# Mutating a minibinder against heptose bisphosphate phosphatase

Our target is the bacterial enzyme D,D-heptose 1,7-bisphosphate phosphatase. The site we are looking at combines the edge of a beta sheet, the face of a neighboring helix and the surrounding loops.

Here is the target: MKVVFVDRDGTLSLEGGYCHPHDFQLAPWAAEGIRLLNQHGLPVIIVTNQTGIAHGRFTVKELLCCFARMIMELSQQNAFLEGMLFQAARDLNLTIRDCFMVGDAGYSDMRAGSAAGCKTVLVLTGWGKSSLLQYREDWANIEPDKIVETFLDAAKWIVSAVPKQLLTTPSSTRIIEL

And here is our starting minibinder, 70 residues long: MRKFLFFLLLRKKGGKAKPTTEDFDDSTVTMTLTYDEDGRVVSVTVTIDDDDDDDDTVTITPDDDYRDLR

Folding the sequences together gives this model.
Amino acid sequence: MKVVFVDRDGTLSLEGGYCHPHDFQLAPWAAEGIRLLNQHGLPVIIVTNQTGIAHGRFTVKELLCCFARMIMELSQQNAFLEGMLFQAARDLNLTIRDCFMVGDAGYSDMRAGSAAGCKTVLVLTGWGKSSLLQYREDWANIEPDKIVETFLDAAKWIVSAVPKQLLTTPSSTRIIEL
Amino acid sequence: MRKFLFFLLLRKKGGKAKPTTEDFDDSTVTMTLTYDEDGRVVSVTVTIDDDDDDDDTVTITPDDDYRDLR
């Protein structure tokens, strides 16, 4: 079963980089993009590397309250997440063949997706443009499978690239190889 | 060292979904979603159990203004 992993900041929102949980705002097209993936039978999982907690910039409570608001806002637009993955280290050390990683950062998102064996989509919101220009050398050995303007464009490309998946009742333990 | 902290959001129509509980550093975190008959999320309850304090529980609904939370 194919899964779409999505970075939050700069991908589902317009601004990349550090964002205090209270300042986070979904981009206007984020729910539409998630809804397209839902309707195509593709589970969406947010992958976030929230180092702000480790550095004392905000609390777990603040982060989870923000996430709760995001879940409710998305559901009011009939867009649904399958899960959320917090990782203390920046490396996503999973082997997830035939899945997708969508993100705005070459050094972090594209490297993590490539190392995991995902197809990679770079969005040009957030840090996407600077990742291709100023910071390209930090990930020079990696080429995204697709570069698009926004997360909605990423969703459109992904649904065109894979056959529609039938709705199933998957075990929760089978979404990520555990 | 922990590789991942994973919350699974089980979709449901009507009622309260099974709580998801995860350990994170010195805290235990529980998240519970409640759904209407159309499958929309109408509340999220987050409980954080610290080693040093009583449980800290917040319930968020669509009518809450997030800027006024304390």

At the outset, binder L5, F7 and L9 pair backbone to backbone with target F86, M84 and E82, while later binder strands cover the target helix from V60 to S75. Every structure, and every gain, loss or tie, is a computed estimate rather than a measurement. Each round mutates the best design so far, which we call the incumbent.

## Round 1: F4->P + V29->L + T30->S

The F4->P + V29->L + T30->S mutations boost predicted affinity for the target. Binder F4 lies against target L85, Q87 and L92, whereas proline only grazes that strand. At binder position 29, the longer leucine keeps target L64 and also reaches V60, which may cover this hydrophobic patch better. Position 30 makes no lasting contact either way. We cannot divide the credit, and all three carry forward.

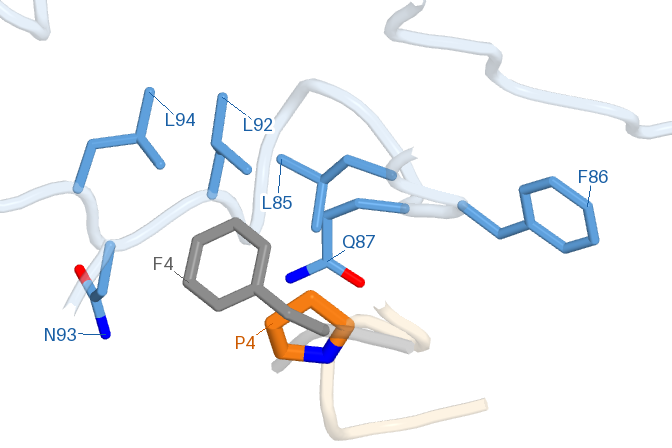
Binder F4->P near target L85, F86, Q87 and L92, with the old side chain gray, the new one orange and target residues blue. In every panel, a dashed line is a polar contact in that particular model; the discussion ignores those that don't recur across predictions.

## Round 2: Y66->F + L69->I

If the binder undergoes Y66->F + L69->I, its complex with the target is predicted to form far less readily. In the incumbent, binder Y66 rests on target R69, and binder L69 on target C65. The variant cannot be placed reliably, so we have no new contacts to explain why such conservative changes cost so much. The incumbent stays.

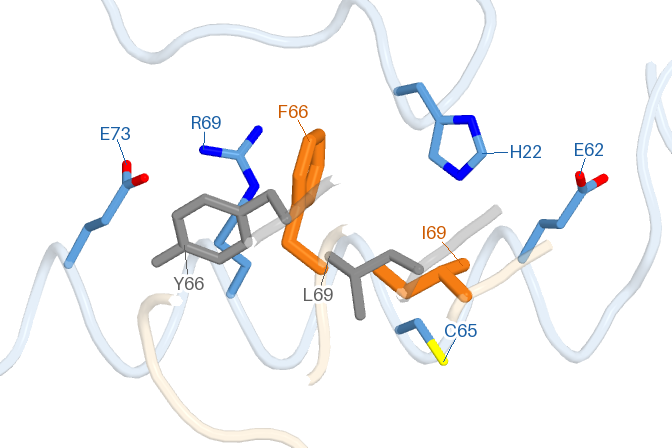
Binder Y66->F + L69->I, with target H22, C65, R69 and E73.

## Round 3: L8->R + S27->R

The L8->R + S27->R variant's modelled binding outperforms the incumbent's. Binder L8 merely leans on target E82, but arginine forms a salt bridge with that acid and touches target S172. Binder R27 only brushes target V60. Elsewhere, binder F6 gains target G83, and hydrogen bonds appear to target N78 and Q76. The charge pairing is a plausible explanation, though it is not tested alone. We keep both arginines.

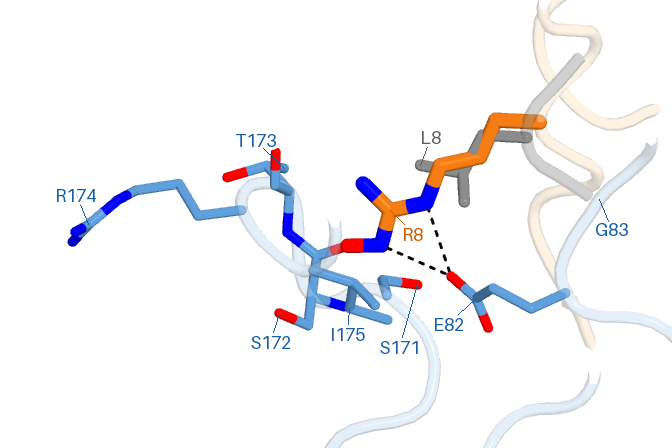
Binder L8->R, with target E82, S171, S172 and T173.

## Round 4: M31->L + Y66->F

If the binder takes on M31->L + Y66->F, we expect its engagement with the target to be enhanced. Binder position 31 trades target A68 and M84 for F67. Without its hydroxyl, the ring at binder position 66 spreads from target R69 onto M72 and E73. Binder K3 also gains a backbone hydrogen bond to target Q50, and binder R8 bonds to the backbone of target P170. Given round 2, the effect of Y66->F may depend on its company. Both mutations join the incumbent.

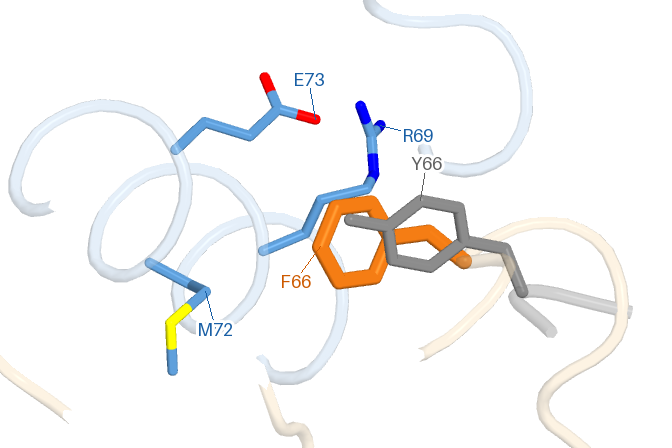
Binder Y66->F beside target R69, M72 and E73.

## Round 5: L5->W + F7->W

The L5->W + F7->W mutations compromise predicted affinity. Both tryptophans keep the backbone pairing and the contacts with target L64 and F86, and binder W7 even adds side-chain contact with target M84. So the contacts don't explain the loss. Perhaps the larger rings fit awkwardly between sheet and helix. We keep neither.

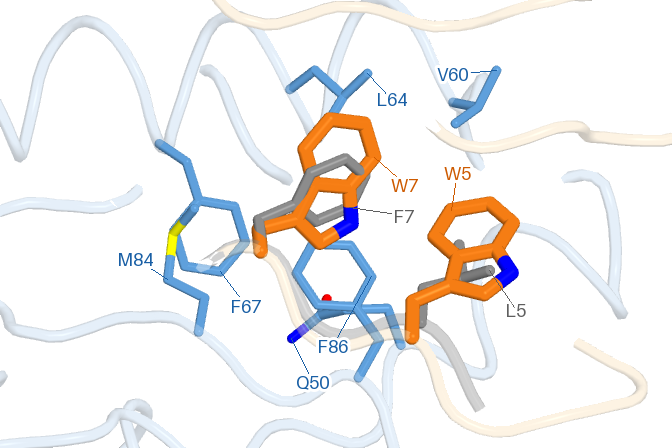
Binder L5->W + F7->W, with target L64, M84 and F86.

## Round 6: L5->K + F6->M + F66->Y

With L5->K + F6->M + F66->Y, the complex is expected to form less readily. Binder K5 holds on to target F86 and adds a backbone hydrogen bond to Q87. But methionine at binder position 6 retains only target I45 and L85, giving up G83, M84 and I176, and the restored tyrosine scarcely reaches target E73. Thinner hydrophobic packing is a reasonable suspect, and the incumbent stands.

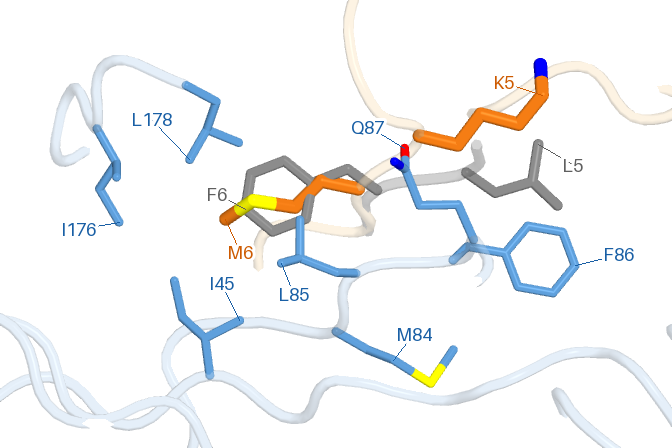
Binder L5->K + F6->M, with target I45, L85, F86, Q87 and I176.

## Round 7: E22->R + P62->E

In computed binding, the E22->R + P62->E variant underperforms the incumbent. Binder position 22 has no stable contact with either charge. Binder P62, in a loop, sits against target M72 and Q76, which glutamate only skims. A flexible, charged side chain probably suits that methionine less well than a compact nonpolar ring. We set the pair aside.

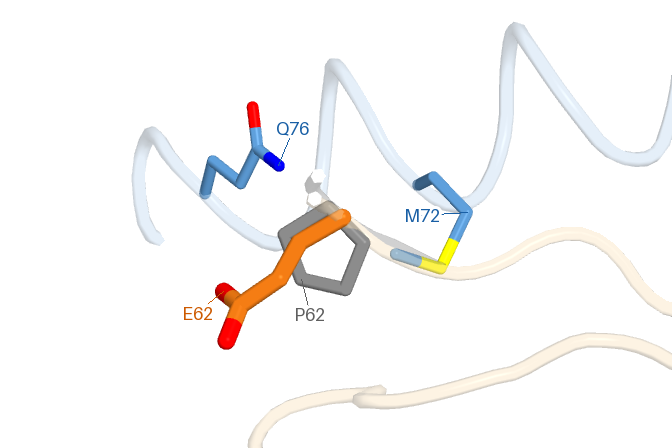
Binder P62->E beside target M72 and Q76.

## Round 8: V58->T + L69->I

If the binder takes on V58->T + L69->I, its predicted engagement is essentially preserved. Threonine has much the same shape as valine, so binder position 58 still rests on target C65, now with a hydrogen bond to target K61. Binder position 69 loses a faint touch on target H22. With no clear advantage, the incumbent remains.

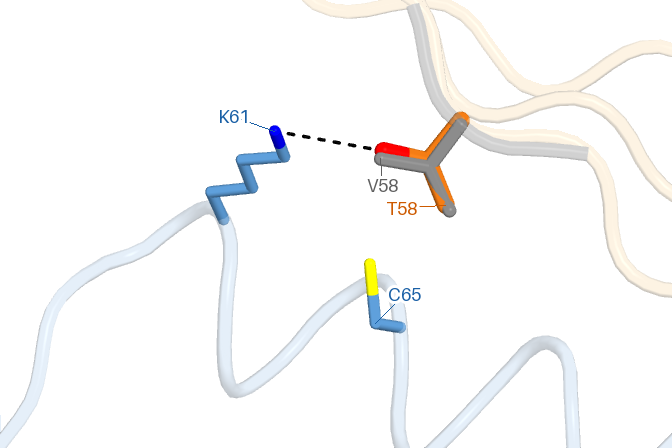
Binder V58->T beside target K61 and C65.

## Round 9: F7->Y + L9->R + R11->L

The F7->Y + L9->R + R11->L mutations severely compromise predicted affinity. In the incumbent, binder F7 lies on target L64 and F86, binder L9 on target I71 and E82, and binder R11 on target F80. No dependable arrangement emerges for the variant. Putting a charge against hydrophobic target I71 could be costly, but any of the three might be responsible, and none is kept.

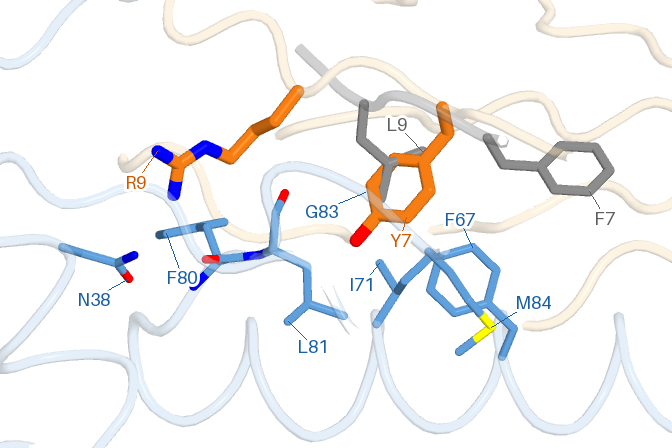
Binder F7->Y + L9->R, overlaid on the incumbent's pose, with target F67, I71, L81 and M84.

## Round 10: A17->S + L69->I

If the binder undergoes A17->S + L69->I, the modelled complex forms less readily. Both are loop positions, and their only direct loss is the glancing contact of binder L69 with target H22. Farther away, binder K3 loses target Q50, binder F6 loses target I176, and binder R8 loses target P170. Nothing local explains those changes. We stay with the incumbent.

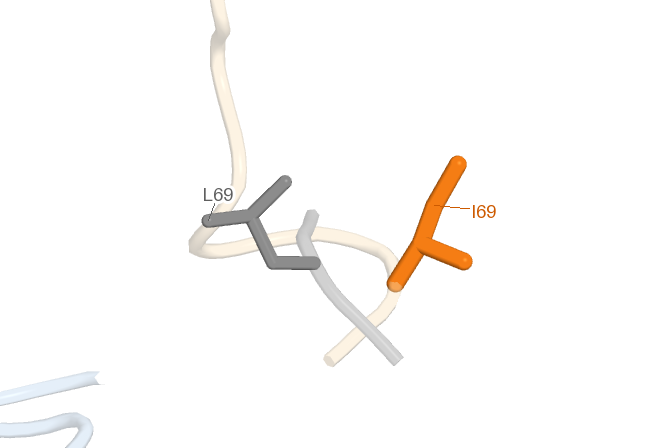
Binder L69->I, with no target residue near enough to draw.

## Round 11: V44->I + P62->L

The V44->I + P62->L variant's predicted binding falls far below the incumbent's. Binder V44 normally fits against target A68 and I71, and binder P62 against target M72 and Q76. The variant has no trustworthy placement, so we can only infer that extra bulk crowds the helix, or that the loop needs proline's rigidity. Both are dropped.

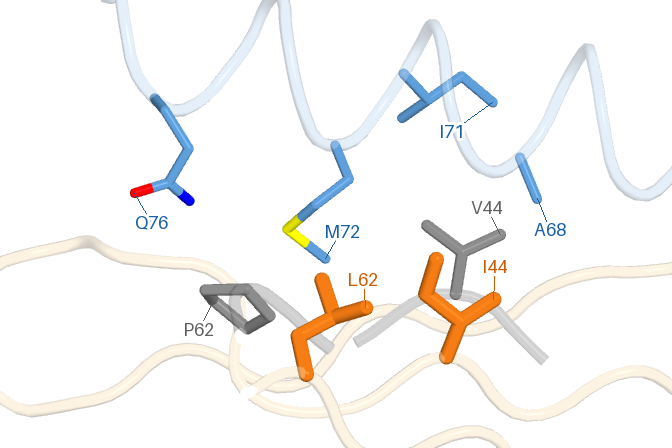
Binder V44->I + P62->L, overlaid on the incumbent's pose, with target A68, I71, M72 and Q76.

## Round 12: L10->V + D51->G

With L10->V + D51->G, engagement is expected to stay about the same. Shortening binder L10 removes its contact with target S171, and loop position 51 has no lasting contact before or after. Binder R8 shifts its packing from target S171 to T173, while binder L9 picks up target F67. These changes may offset one another, and the incumbent holds.

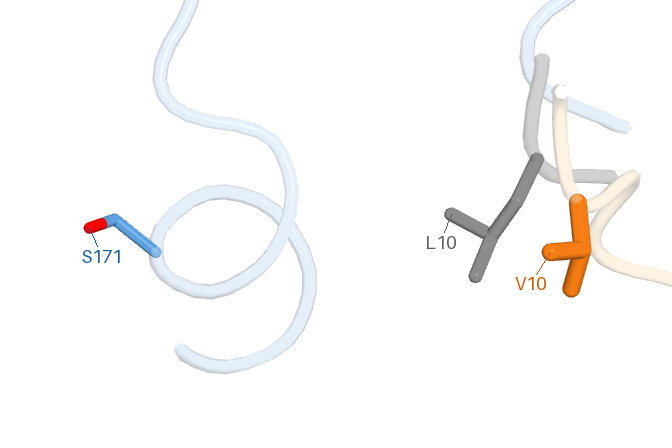
Binder L10->V beside target S171.

## Round 13: R2->K + F6->Y + F7->M

The R2->K + F6->Y + F7->M mutations lower computed affinity. Binder position 2 loses a marginal contact with target Q50, while binder Y6 keeps all the phenylalanine's partners. Binder M7 retains its backbone bond to target M84 and its contact with F86, but no longer reaches L64. That lost link to the helix may be the cost. We adopt none of them.

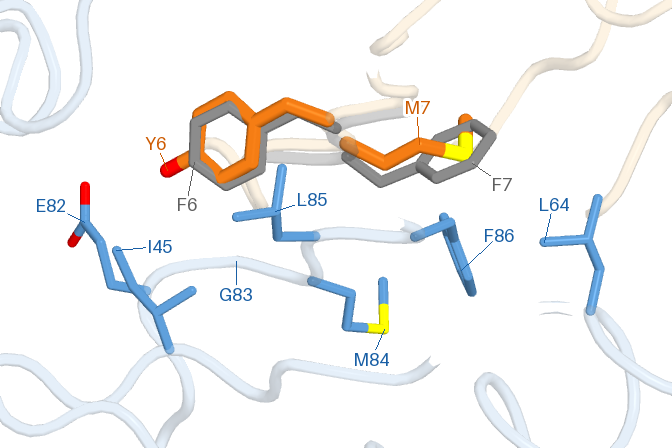
Binder F6->Y + F7->M, with target I45, L64, M84, L85 and F86.

## Round 14: L5->V + F6->Y + R8->W

If the binder undergoes L5->V + F6->Y + R8->W, the complex is predicted to form less readily. Binder V5 still pairs with target F86, and binder Y6 loses only target G83. The bigger change is at binder position 8. Tryptophan lies against target E82, S172 and T173, but makes neither arginine's salt bridge nor its hydrogen bonds to the target loop's backbone. This corner seems to prefer a charged hydrogen-bond donor, and the incumbent stays.

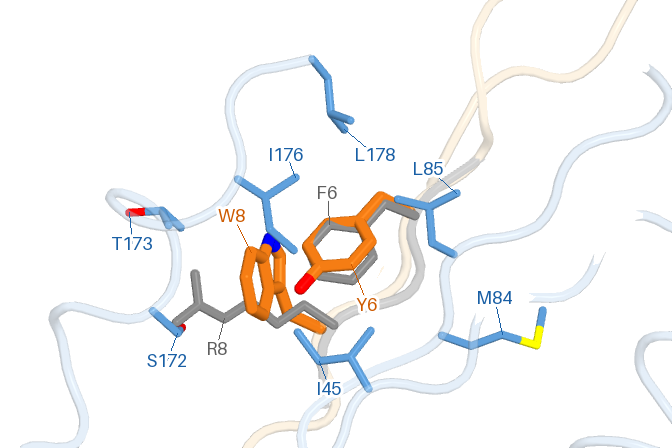
Binder F6->Y + R8->W, with target I45, L85, S172, T173 and I176.

## Round 15: F6->L + R11->N

The F6->L + R11->N variant's modelled binding underperforms the incumbent's by a wide margin. Leucine at binder position 6 keeps target I45, L85 and I176 but loses G83 and M84, as methionine does. The short asparagine at binder position 11 lets go of target F80. Weakening both holds on the sheet edge may explain the size of the drop. Neither carries forward.

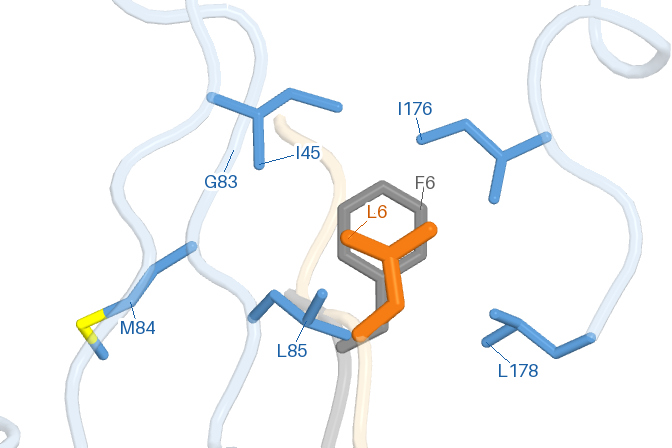
Binder F6->L, with target I45, G83, M84, L85 and I176.

## Round 16: F6->Y + F66->Q

If the binder takes on F6->Y + F66->Q, its computed engagement is roughly preserved. Binder Y6 matches phenylalanine's contacts, hinting that its companions account for the losses in rounds 13 and 14. Binder Q66 gives up target R69, M72 and E73 with little apparent penalty, so that ring looks less important than its contacts suggest. A tie leaves the incumbent in place.

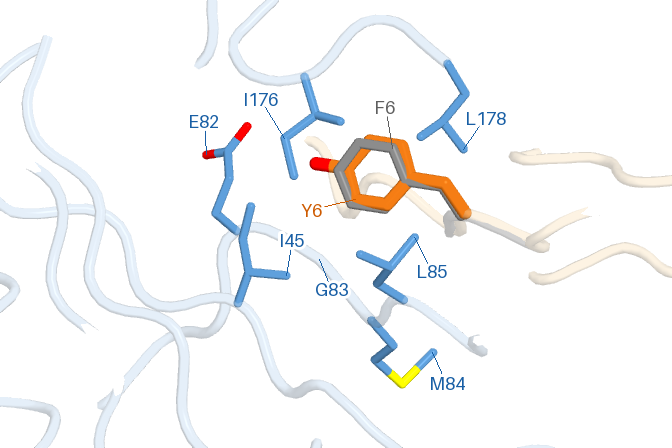
Binder F6->Y, with target I45, G83, M84, L85 and I176.

## Round 17: D56->R + T61->I + R67->I

The D56->R + T61->I + R67->I mutations sharply reduce predicted affinity. In the incumbent, binder D56 forms a salt bridge with target K61, while binder T61 and R67 just brush target M72 and H22, respectively. The variant settles into no reliable position. Charge reversal beside that lysine is the natural suspect, although it is not isolated. We discard all three.

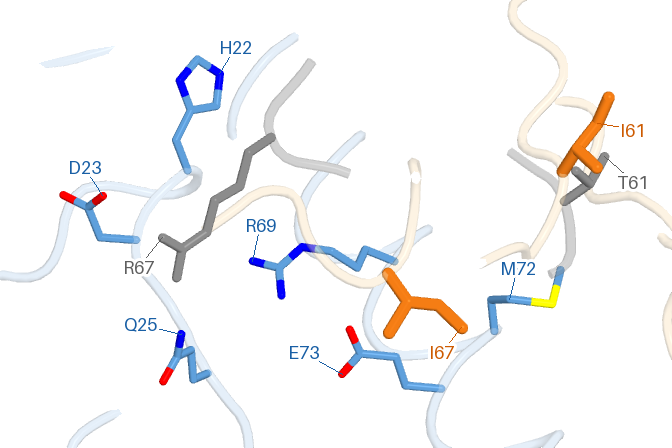
Binder T61->I + R67->I, overlaid on the incumbent's pose, with target H22, R69, M72 and E73.

## Round 18: M1->K + R11->F

With M1->K + R11->F, the complex is expected to form far less readily. Binder position 1 has no stable contact in either form, but position 11 moves from target F80 to L81. The whole binder shifts, and its L5 loses backbone pairing with target F86. Perhaps arginine helps keep the strand aligned. The incumbent is unchanged.

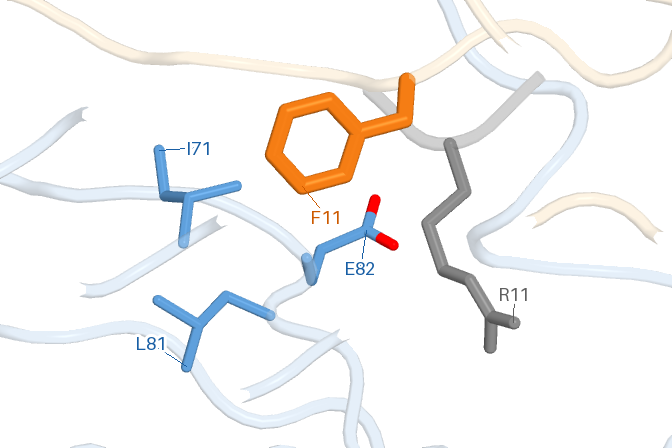
Binder R11->F, with the old binder overlaid on the new pose, near target I71, L81 and E82.

## The resulting design

Our best design is the one from round 4, carrying F4->P + L8->R + S27->R + V29->L + T30->S + M31->L + Y66->F. Its predicted binding is far better than the starting design's, and its interface is modelled with confidence.

Here is its sequence: MRKPLFFRLLRKKGGKAKPTTEDFDDRTLSLTLTYDEDGRVVSVTVTIDDDDDDDDTVTITPDDDFRDLR

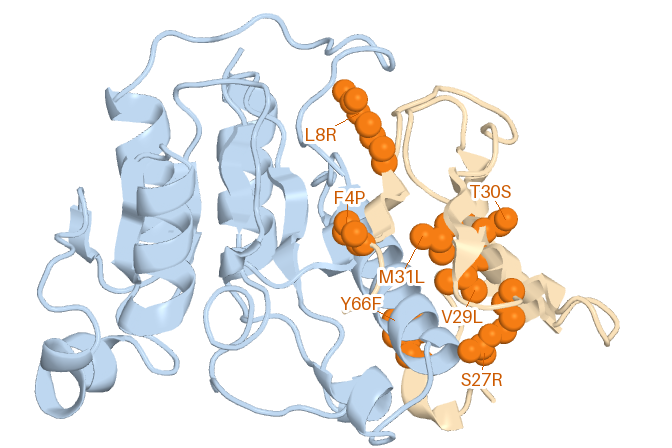
The final complex, with the target pale blue, the binder pale orange and side chains that differ from the start as orange spheres.

## What this target wants

The predictions favor a binder strand that pairs with the target backbone at E82, M84 and F86. Along it, they favor an aromatic ring at binder position 6, phenylalanine or tyrosine, and phenylalanine at 7 to span target L64 and F86. Arginine suits position 8, where it meets target E82 and the loop around S171. Leucine at binder position 9 covers target I71, and arginine at 11 rests on target F80. Every variant replacing that arginine fares far worse, though always alongside other mutations.

Across the target helix, the favored design uses modest hydrophobic side chains at binder positions 29, 31 and 44, proline at 62, and an acid at 56 facing target K61. Binder positions 10, 58 and 66 look more forgiving.

Since the mutations come in groups, the warnings are inferences too. The predictions argue against paired tryptophans at binder positions 5 and 7, losing the ring at 6, a positive charge at 9 or 56, and added bulk at 44 and 62. They favor keeping the strand aligned and matching each side chain's size and charge to its patch of the target.